The target is a polymerase beta nucleotidyltransferase domain-containing protein from Bacillota.

Target sequence: MAATGELEKHKKEKLFALFRNNNILAVYLFGSRADGTAFADSDYDFGILLRETPALEKASSIMMEIQDEAAKILNCKIDVVVLNTATIEQKFLIISRGLLLFSEDDNLRTDFEDVTIRDYLDFKPFLDAYRRDVREAIKAGEFYA

Starting minibinder sequence: MRREKRHRRLLALLKQAGLIDEEEFEFFSKLFKRNPDLFRRIVGALVEKSGSPTIARQYAALE

Every structure and every effect on binding described here comes from computation, not experiment.

With the starting minibinder as the template, is p.Glu24Leu likely to gain or lose affinity for the target?

Prediction: Likely to lose a great deal. Glu24, in the binder's second helix, forms a salt bridge with target Lys124. Leucine has no charge to offer the lysine, and the variant cannot be placed reliably on the target, which suggests that this pairing helps anchor it.

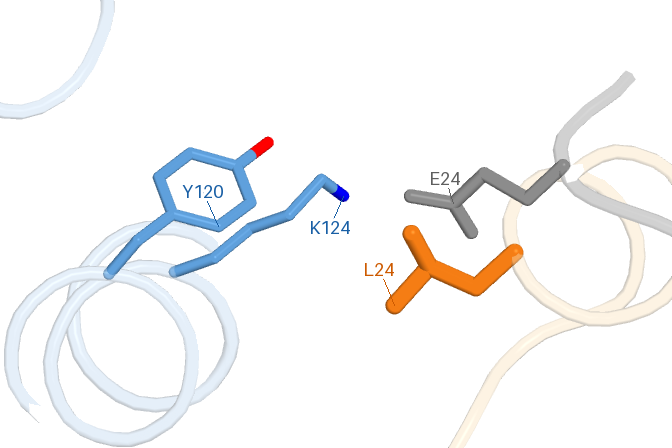
The p.Glu24Leu site near target Tyr120 and Lys124, with the old side chain gray, the new one orange and target residues blue. In every panel, a dashed line is a polar contact in that particular model; a bond that most other predictions lack is treated as absent in the text.

Does p.Phe27Tyr do anything to binding at all?

Prediction: Yes, it weakens it. Phe27, also in the second helix, rests against target Ser96 and Arg97. Tyrosine keeps that packing and adds hydrogen bonds to their backbone, while binder Phe28 reaches target Phe92. These added contacts leave the loss unexplained.

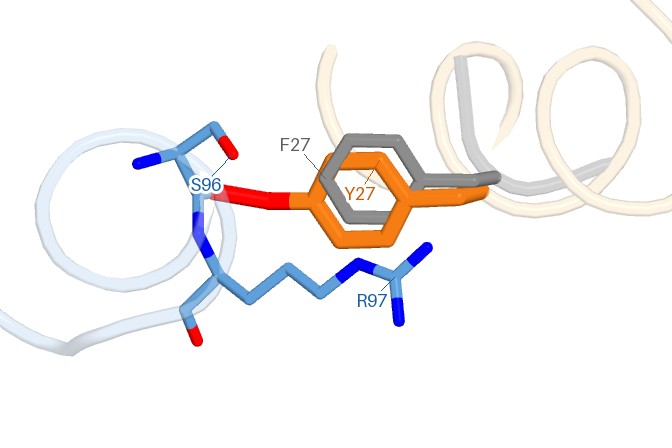
The p.Phe27Tyr edit beside target Ser96 and Arg97.

Does p.Glu24Asp improve binding to the target?

Prediction: No, it makes binding worse. Aspartate preserves the salt bridge with target Lys124, but the backbone of binder Leu19 loses its hydrogen bond to that lysine. The shorter acid may hold Lys124 where it cannot serve both partners.

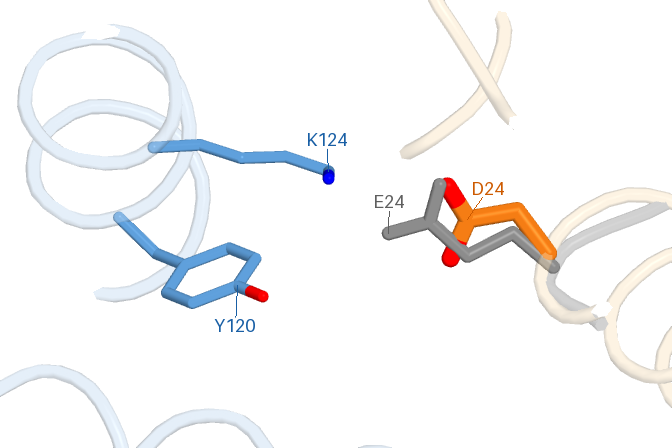
The p.Glu24Asp edit with target Tyr120 and Lys124.

Does p.Leu38His make the binder–target association less stable?

Prediction: Yes, much less stable. Leu38, in the binder's third helix, lies against target Ser96, and with histidine there no dependable docked arrangement emerges. A rigid, polar ring may fit poorly where leucine sits.

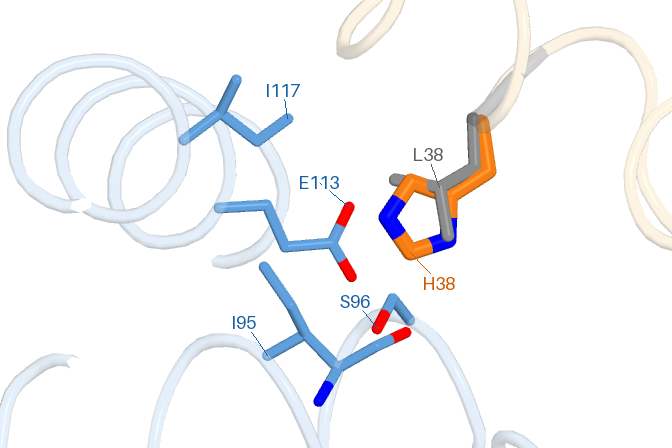
The p.Leu38His variant overlaid on the template's pose, with target Ile95, Ser96, Glu113 and Ile117.

Is the p.Arg34Ser variant likely to gain or lose affinity?

Prediction: Likely neither; affinity probably holds. From the second helix, Arg34 hydrogen-bonds to the backbone of target Ser96 and Gly98, whereas serine makes no lasting contact. Binder Arg41 also ceases to sit near the like-charged target Arg109. Either the hydrogen bonds are worth little or reduced repulsion offsets their loss. The template stays unchanged.

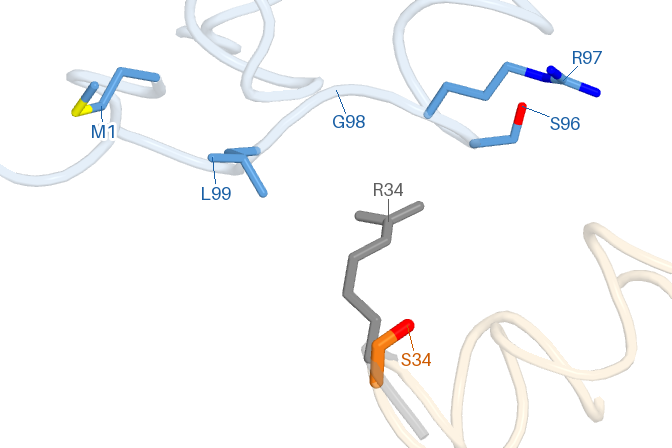
The p.Arg34Ser edit near target Ser96, Arg97, Gly98 and Leu99.

Does p.Phe27Glu have any effect on binding?

Prediction: Yes, it strengthens it. Phenylalanine touches target Ser96 and Arg97, while glutamate lies against Arg97 alone. Binder Phe28 now meets target Phe92 and binder Arg34 settles against Arg97, although binder Leu38 eases off Ser96. An acid plausibly suits the positive arginine, even though no salt bridge forms here. The Phe28 contact also appears with Tyr27, so it is unlikely to be the whole explanation. This step updates the template.

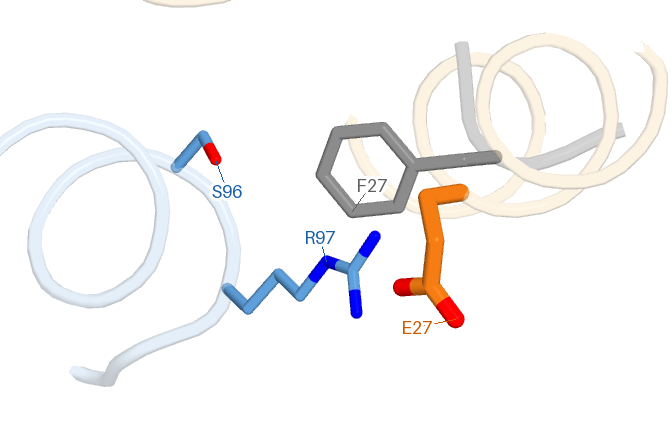
The p.Phe27Glu edit beside target Ser96 and Arg97.

Do p.Glu24Asp, p.Leu38Phe and p.Arg41Gln together improve binding?

Prediction: No, they make it far worse. In the template, Glu24 bonds to target Tyr120 and Lys124, and Leu38 grazes target Ile95, Ser96, Glu113 and Ile117. Arg41, in the third helix, forms salt bridges with target Glu113 and Asp114, which neutral glutamine cannot replace. The variant's placement is too uncertain to show new contacts. Asp24 is already unfavorable alone, but this step cannot divide the blame.

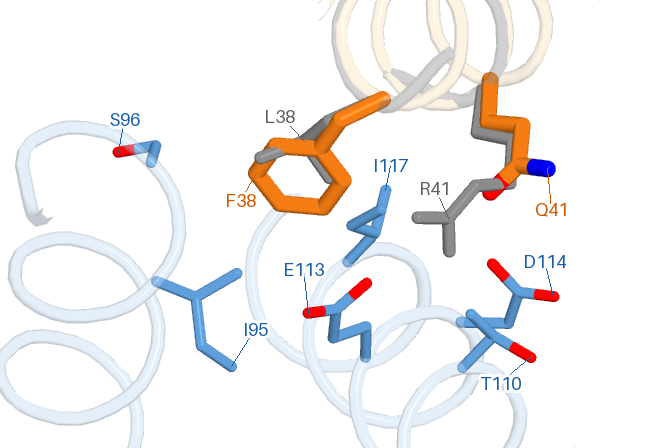
The p.Arg41Gln and p.Leu38Phe edits overlaid on the template's pose, with target Ile95, Ser96, Thr110, Glu113, Asp114 and Ile117.

Do p.Glu27Arg, p.Leu31Phe and p.Arg34Gln make the association less stable?

Prediction: Yes, by a wide margin. Arg27 puts a positive charge against target Arg97, and binder Glu23 loses its salt bridge to that residue. Phe31, like the leucine it replaces, only brushes target Ser96. Gln34 gives up arginine's backbone hydrogen bonds and its packing against target Arg97 and Leu99. Since the earlier Ser34 is tolerated, charge repulsion is a reasonable suspect, though no edit is isolated.

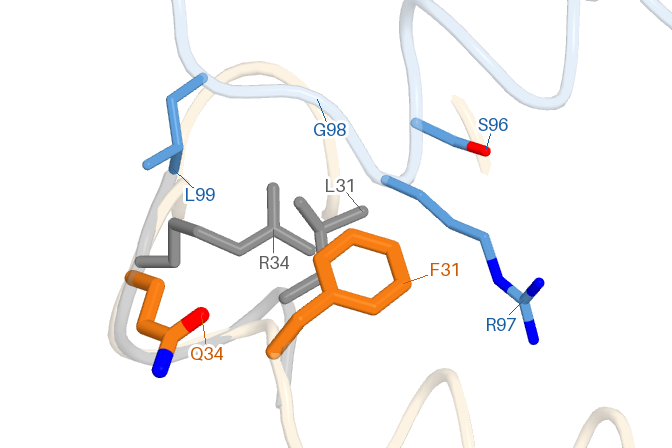
The p.Arg34Gln and p.Leu31Phe edits near target Ser96, Arg97, Gly98 and Leu99.

Is p.Glu63Asn likely to raise or lower affinity?

Prediction: Likely neither. This is the binder's terminal residue, in a loop, and neither side chain keeps contact with the target, so its charge seems to matter little. The template retains Glu63.

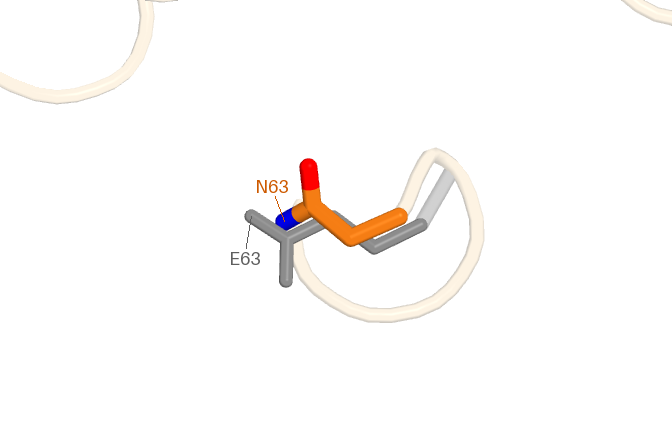
The p.Glu63Asn edit, with no target residue close enough to draw.

Does p.Arg41Pro do anything to binding?

Prediction: Yes, it weakens it severely. Despite lying near target Arg109, binder Arg41 fits its surroundings, leaning on target Thr110 and pairing with Glu113 and Asp114. With proline, the model finds no convincing complex. Proline removes the charge and also tends to break helices, so both the salt bridges and the third helix may suffer.

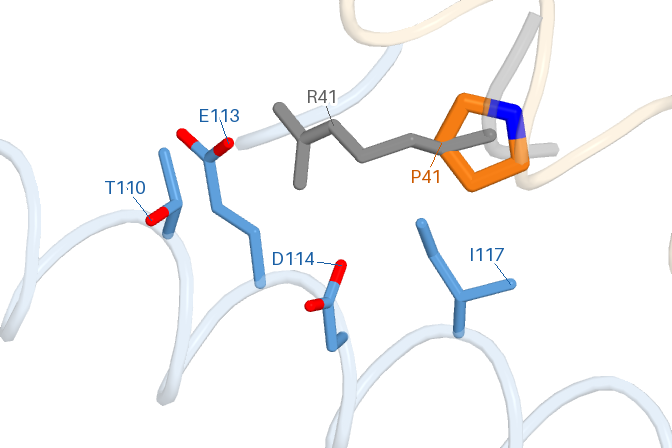
The p.Arg41Pro edit with target Thr110, Glu113, Asp114 and Ile117.

Does p.Lys49Arg improve binding to the target?

Prediction: Yes. Lys49, farther along the third helix, lies against target Leu121 and forms a salt bridge with Asp122. Arginine keeps both contacts and adds a hydrogen bond to the backbone of target Arg118. Its broad guanidinium group can engage several acceptors at once, which probably accounts for the gain. Arg49 joins Glu27 in the template.

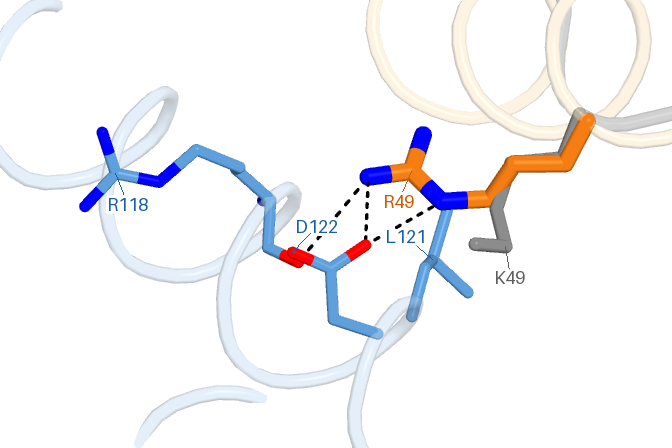
The p.Lys49Arg edit with target Arg118, Leu121 and Asp122.

Do p.Glu24Asp, p.Leu38Met and p.Leu46Met destabilize the association?

Prediction: Yes, it becomes less stable. Asp24 again keeps the salt bridge with target Lys124 while binder Leu19 loses its hydrogen bond. Met38 presses on target Glu113, which leucine only skims, and Met46 takes over leucine's contact with target Leu121. The loss resembles that from Asp24 alone, so the methionines' own effects remain unclear.

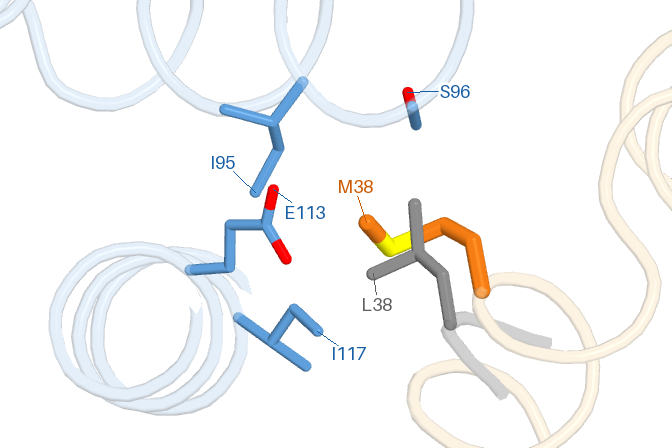
The p.Leu38Met edit amid target Ile95, Ser96, Glu113 and Ile117.

Is a variant with p.Arg34Leu, p.Leu38Ile and p.Arg49Gln likely to gain or lose affinity?

Prediction: Likely to lose heavily. Leu34 drops the hydrogen bond to target Ser96 and scarcely reaches Arg97 and Leu99, while Ile38 sits more firmly against target Ser96 and Glu113. Gln49 hydrogen-bonds to target Asp122 and the Leu121 backbone, but forfeits the salt bridge and the bond to Arg118. Among other shifts, target Arg97 pairs with binder Glu27 instead of Glu23. The lost charge at 49 and the branched shape at 38 could each contribute.

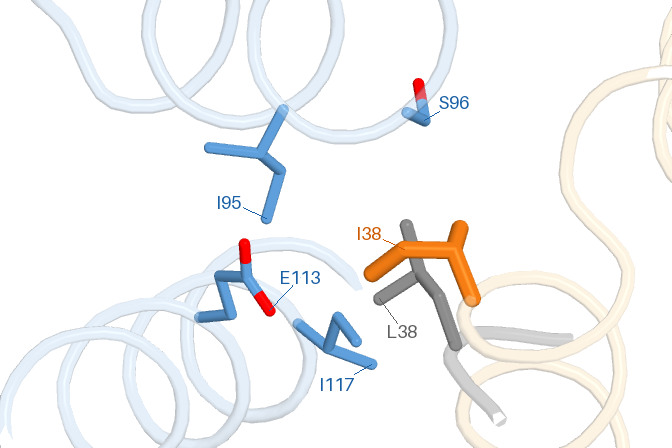
The p.Leu38Ile edit amid target Ile95, Ser96, Glu113 and Ile117.

Do p.Met1Ser, p.Leu13Glu and p.Ser52Asp affect binding at all?

Prediction: Yes, they strengthen it. Binder positions 1 and 52 lie in loops and 13 in the first helix, and none holds a contact with the target before or after. The contacts therefore offer no explanation. A more polar, more negative binder might help indirectly, but no single edit can be credited. All three enter the template.

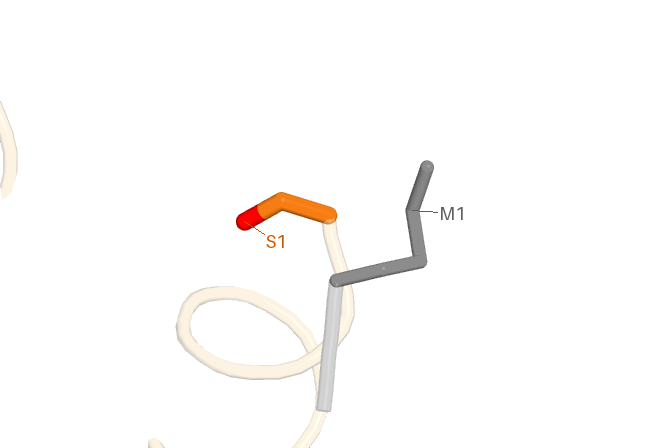
The p.Met1Ser edit, with no target residue within drawing range.

Do p.Arg9Ala, p.Glu24Leu and p.Gln58Met improve binding?

Prediction: No, they make it worse. Binder positions 9 and 58, in the first and fourth helices, stay out of contact. Leu24 trades the salt bridge with target Lys124 for simple packing, and binder Leu19 loses its hydrogen bond. Binder Asp21 picks up Lys124, though close to the like-charged target Asp128, and binder Glu27 pairs with target Arg97. These substitute pairings may explain why the loss is milder than with Leu24 in the starting design.

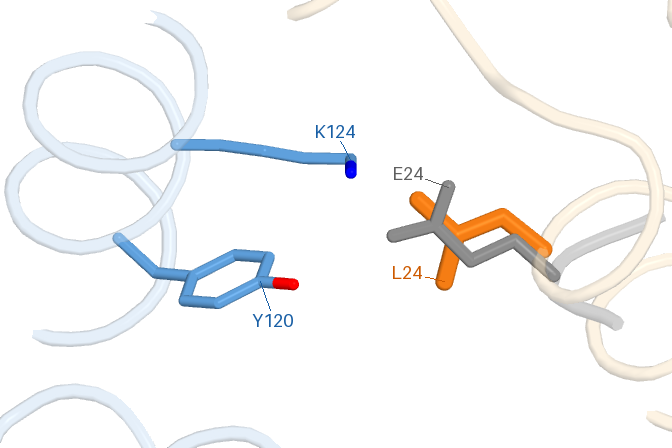
The p.Glu24Leu edit with target Tyr120 and Lys124.

Does p.Leu38Phe on its own make the association less stable?

Prediction: Yes, far less stable. Leu38 now rests on target Ile95, whereas phenylalanine spreads across Ile95, Ser96, Glu113 and Ile117. Binder Glu24 gains a hydrogen bond to target Tyr120, but binder Arg34 loses its bond to the target's Gly98 backbone. The wider contact may reflect crowding more than a good fit.

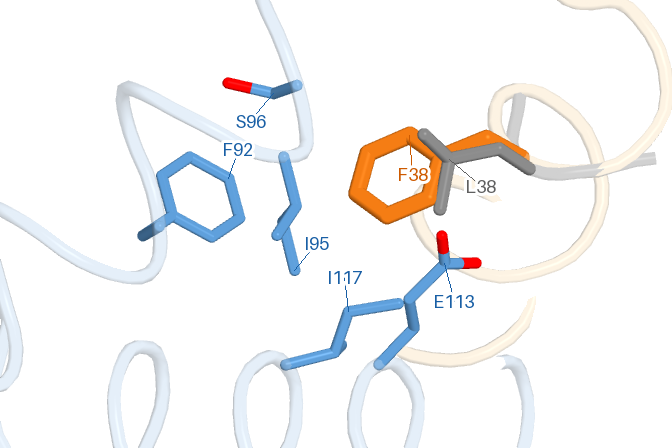
The p.Leu38Phe edit amid target Phe92, Ile95, Ser96, Glu113 and Ile117.

Is the p.Leu38Gln variant likely to gain or lose affinity?

Prediction: Likely to lose a lot. Glutamine replaces leucine's packing against target Ile95 with hydrogen bonds to that residue's backbone and to target Glu113. These may not repay the cost of stripping water from an amide. Taken with the other replacements, this suggests the site favors both leucine's shape and its nonpolar character.

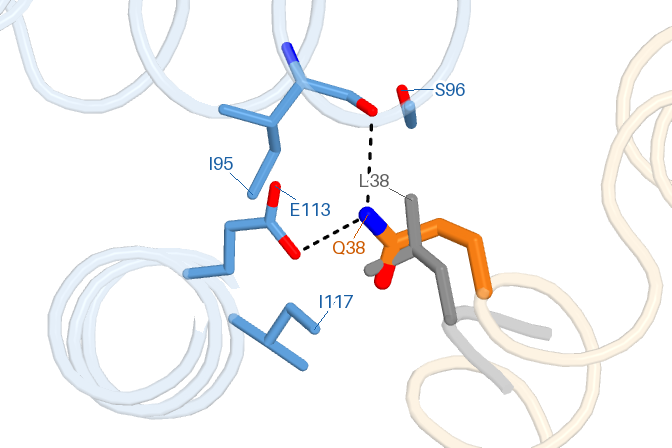
The p.Leu38Gln edit amid target Ile95, Ser96, Glu113 and Ile117.

The best design carries p.Met1Ser, p.Leu13Glu, p.Phe27Glu, p.Lys49Arg and p.Ser52Asp. It has a confidently modelled interface and is predicted to bind far better than the starting design.

Final sequence: SRREKRHRRLLAELKQAGLIDEEEFEEFSKLFKRNPDLFRRIVGALVERSGDPTIARQYAALE

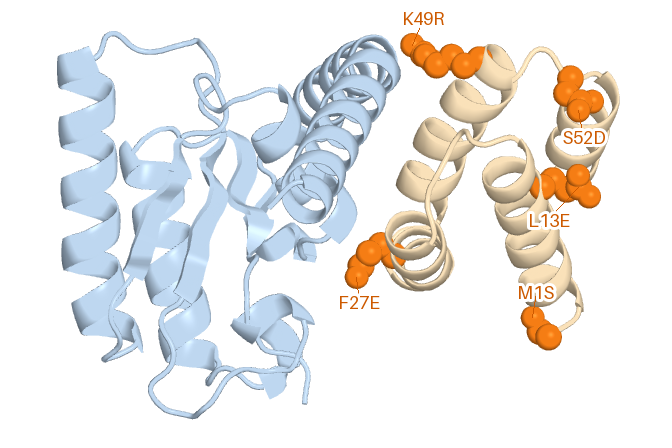
The final complex, with the target pale blue, the binder pale orange and side chains that differ from the start as orange spheres.

What does this target want from a binder?

The predictions favor complementary charges around a nonpolar center. On the binder's second helix, that means Glu23 and Glu27 near target Arg97, and Glu24 paired with target Lys124, alongside the backbone hydrogen bond from binder Leu19. On the third helix, they favor Arg41 facing target Glu113 and Asp114, and Arg49 facing Asp122 and the Arg118 backbone.

In the center, binder Leu38 meets target Ile95, and every variant replacing it is predicted to bind worse. Binder Phe28, Ile42 and Leu46 cover target Phe92, Ile117 and Leu121, though none is tested alone. Binder Arg34 appears more dispensable than its contacts suggest.

The predictions argue against a shorter or uncharged side chain at binder position 24, an aromatic or probably a positive one at 27, a polar or bulkier one at 38, and proline at 41. Extra contacts alone do not ensure stronger predicted binding.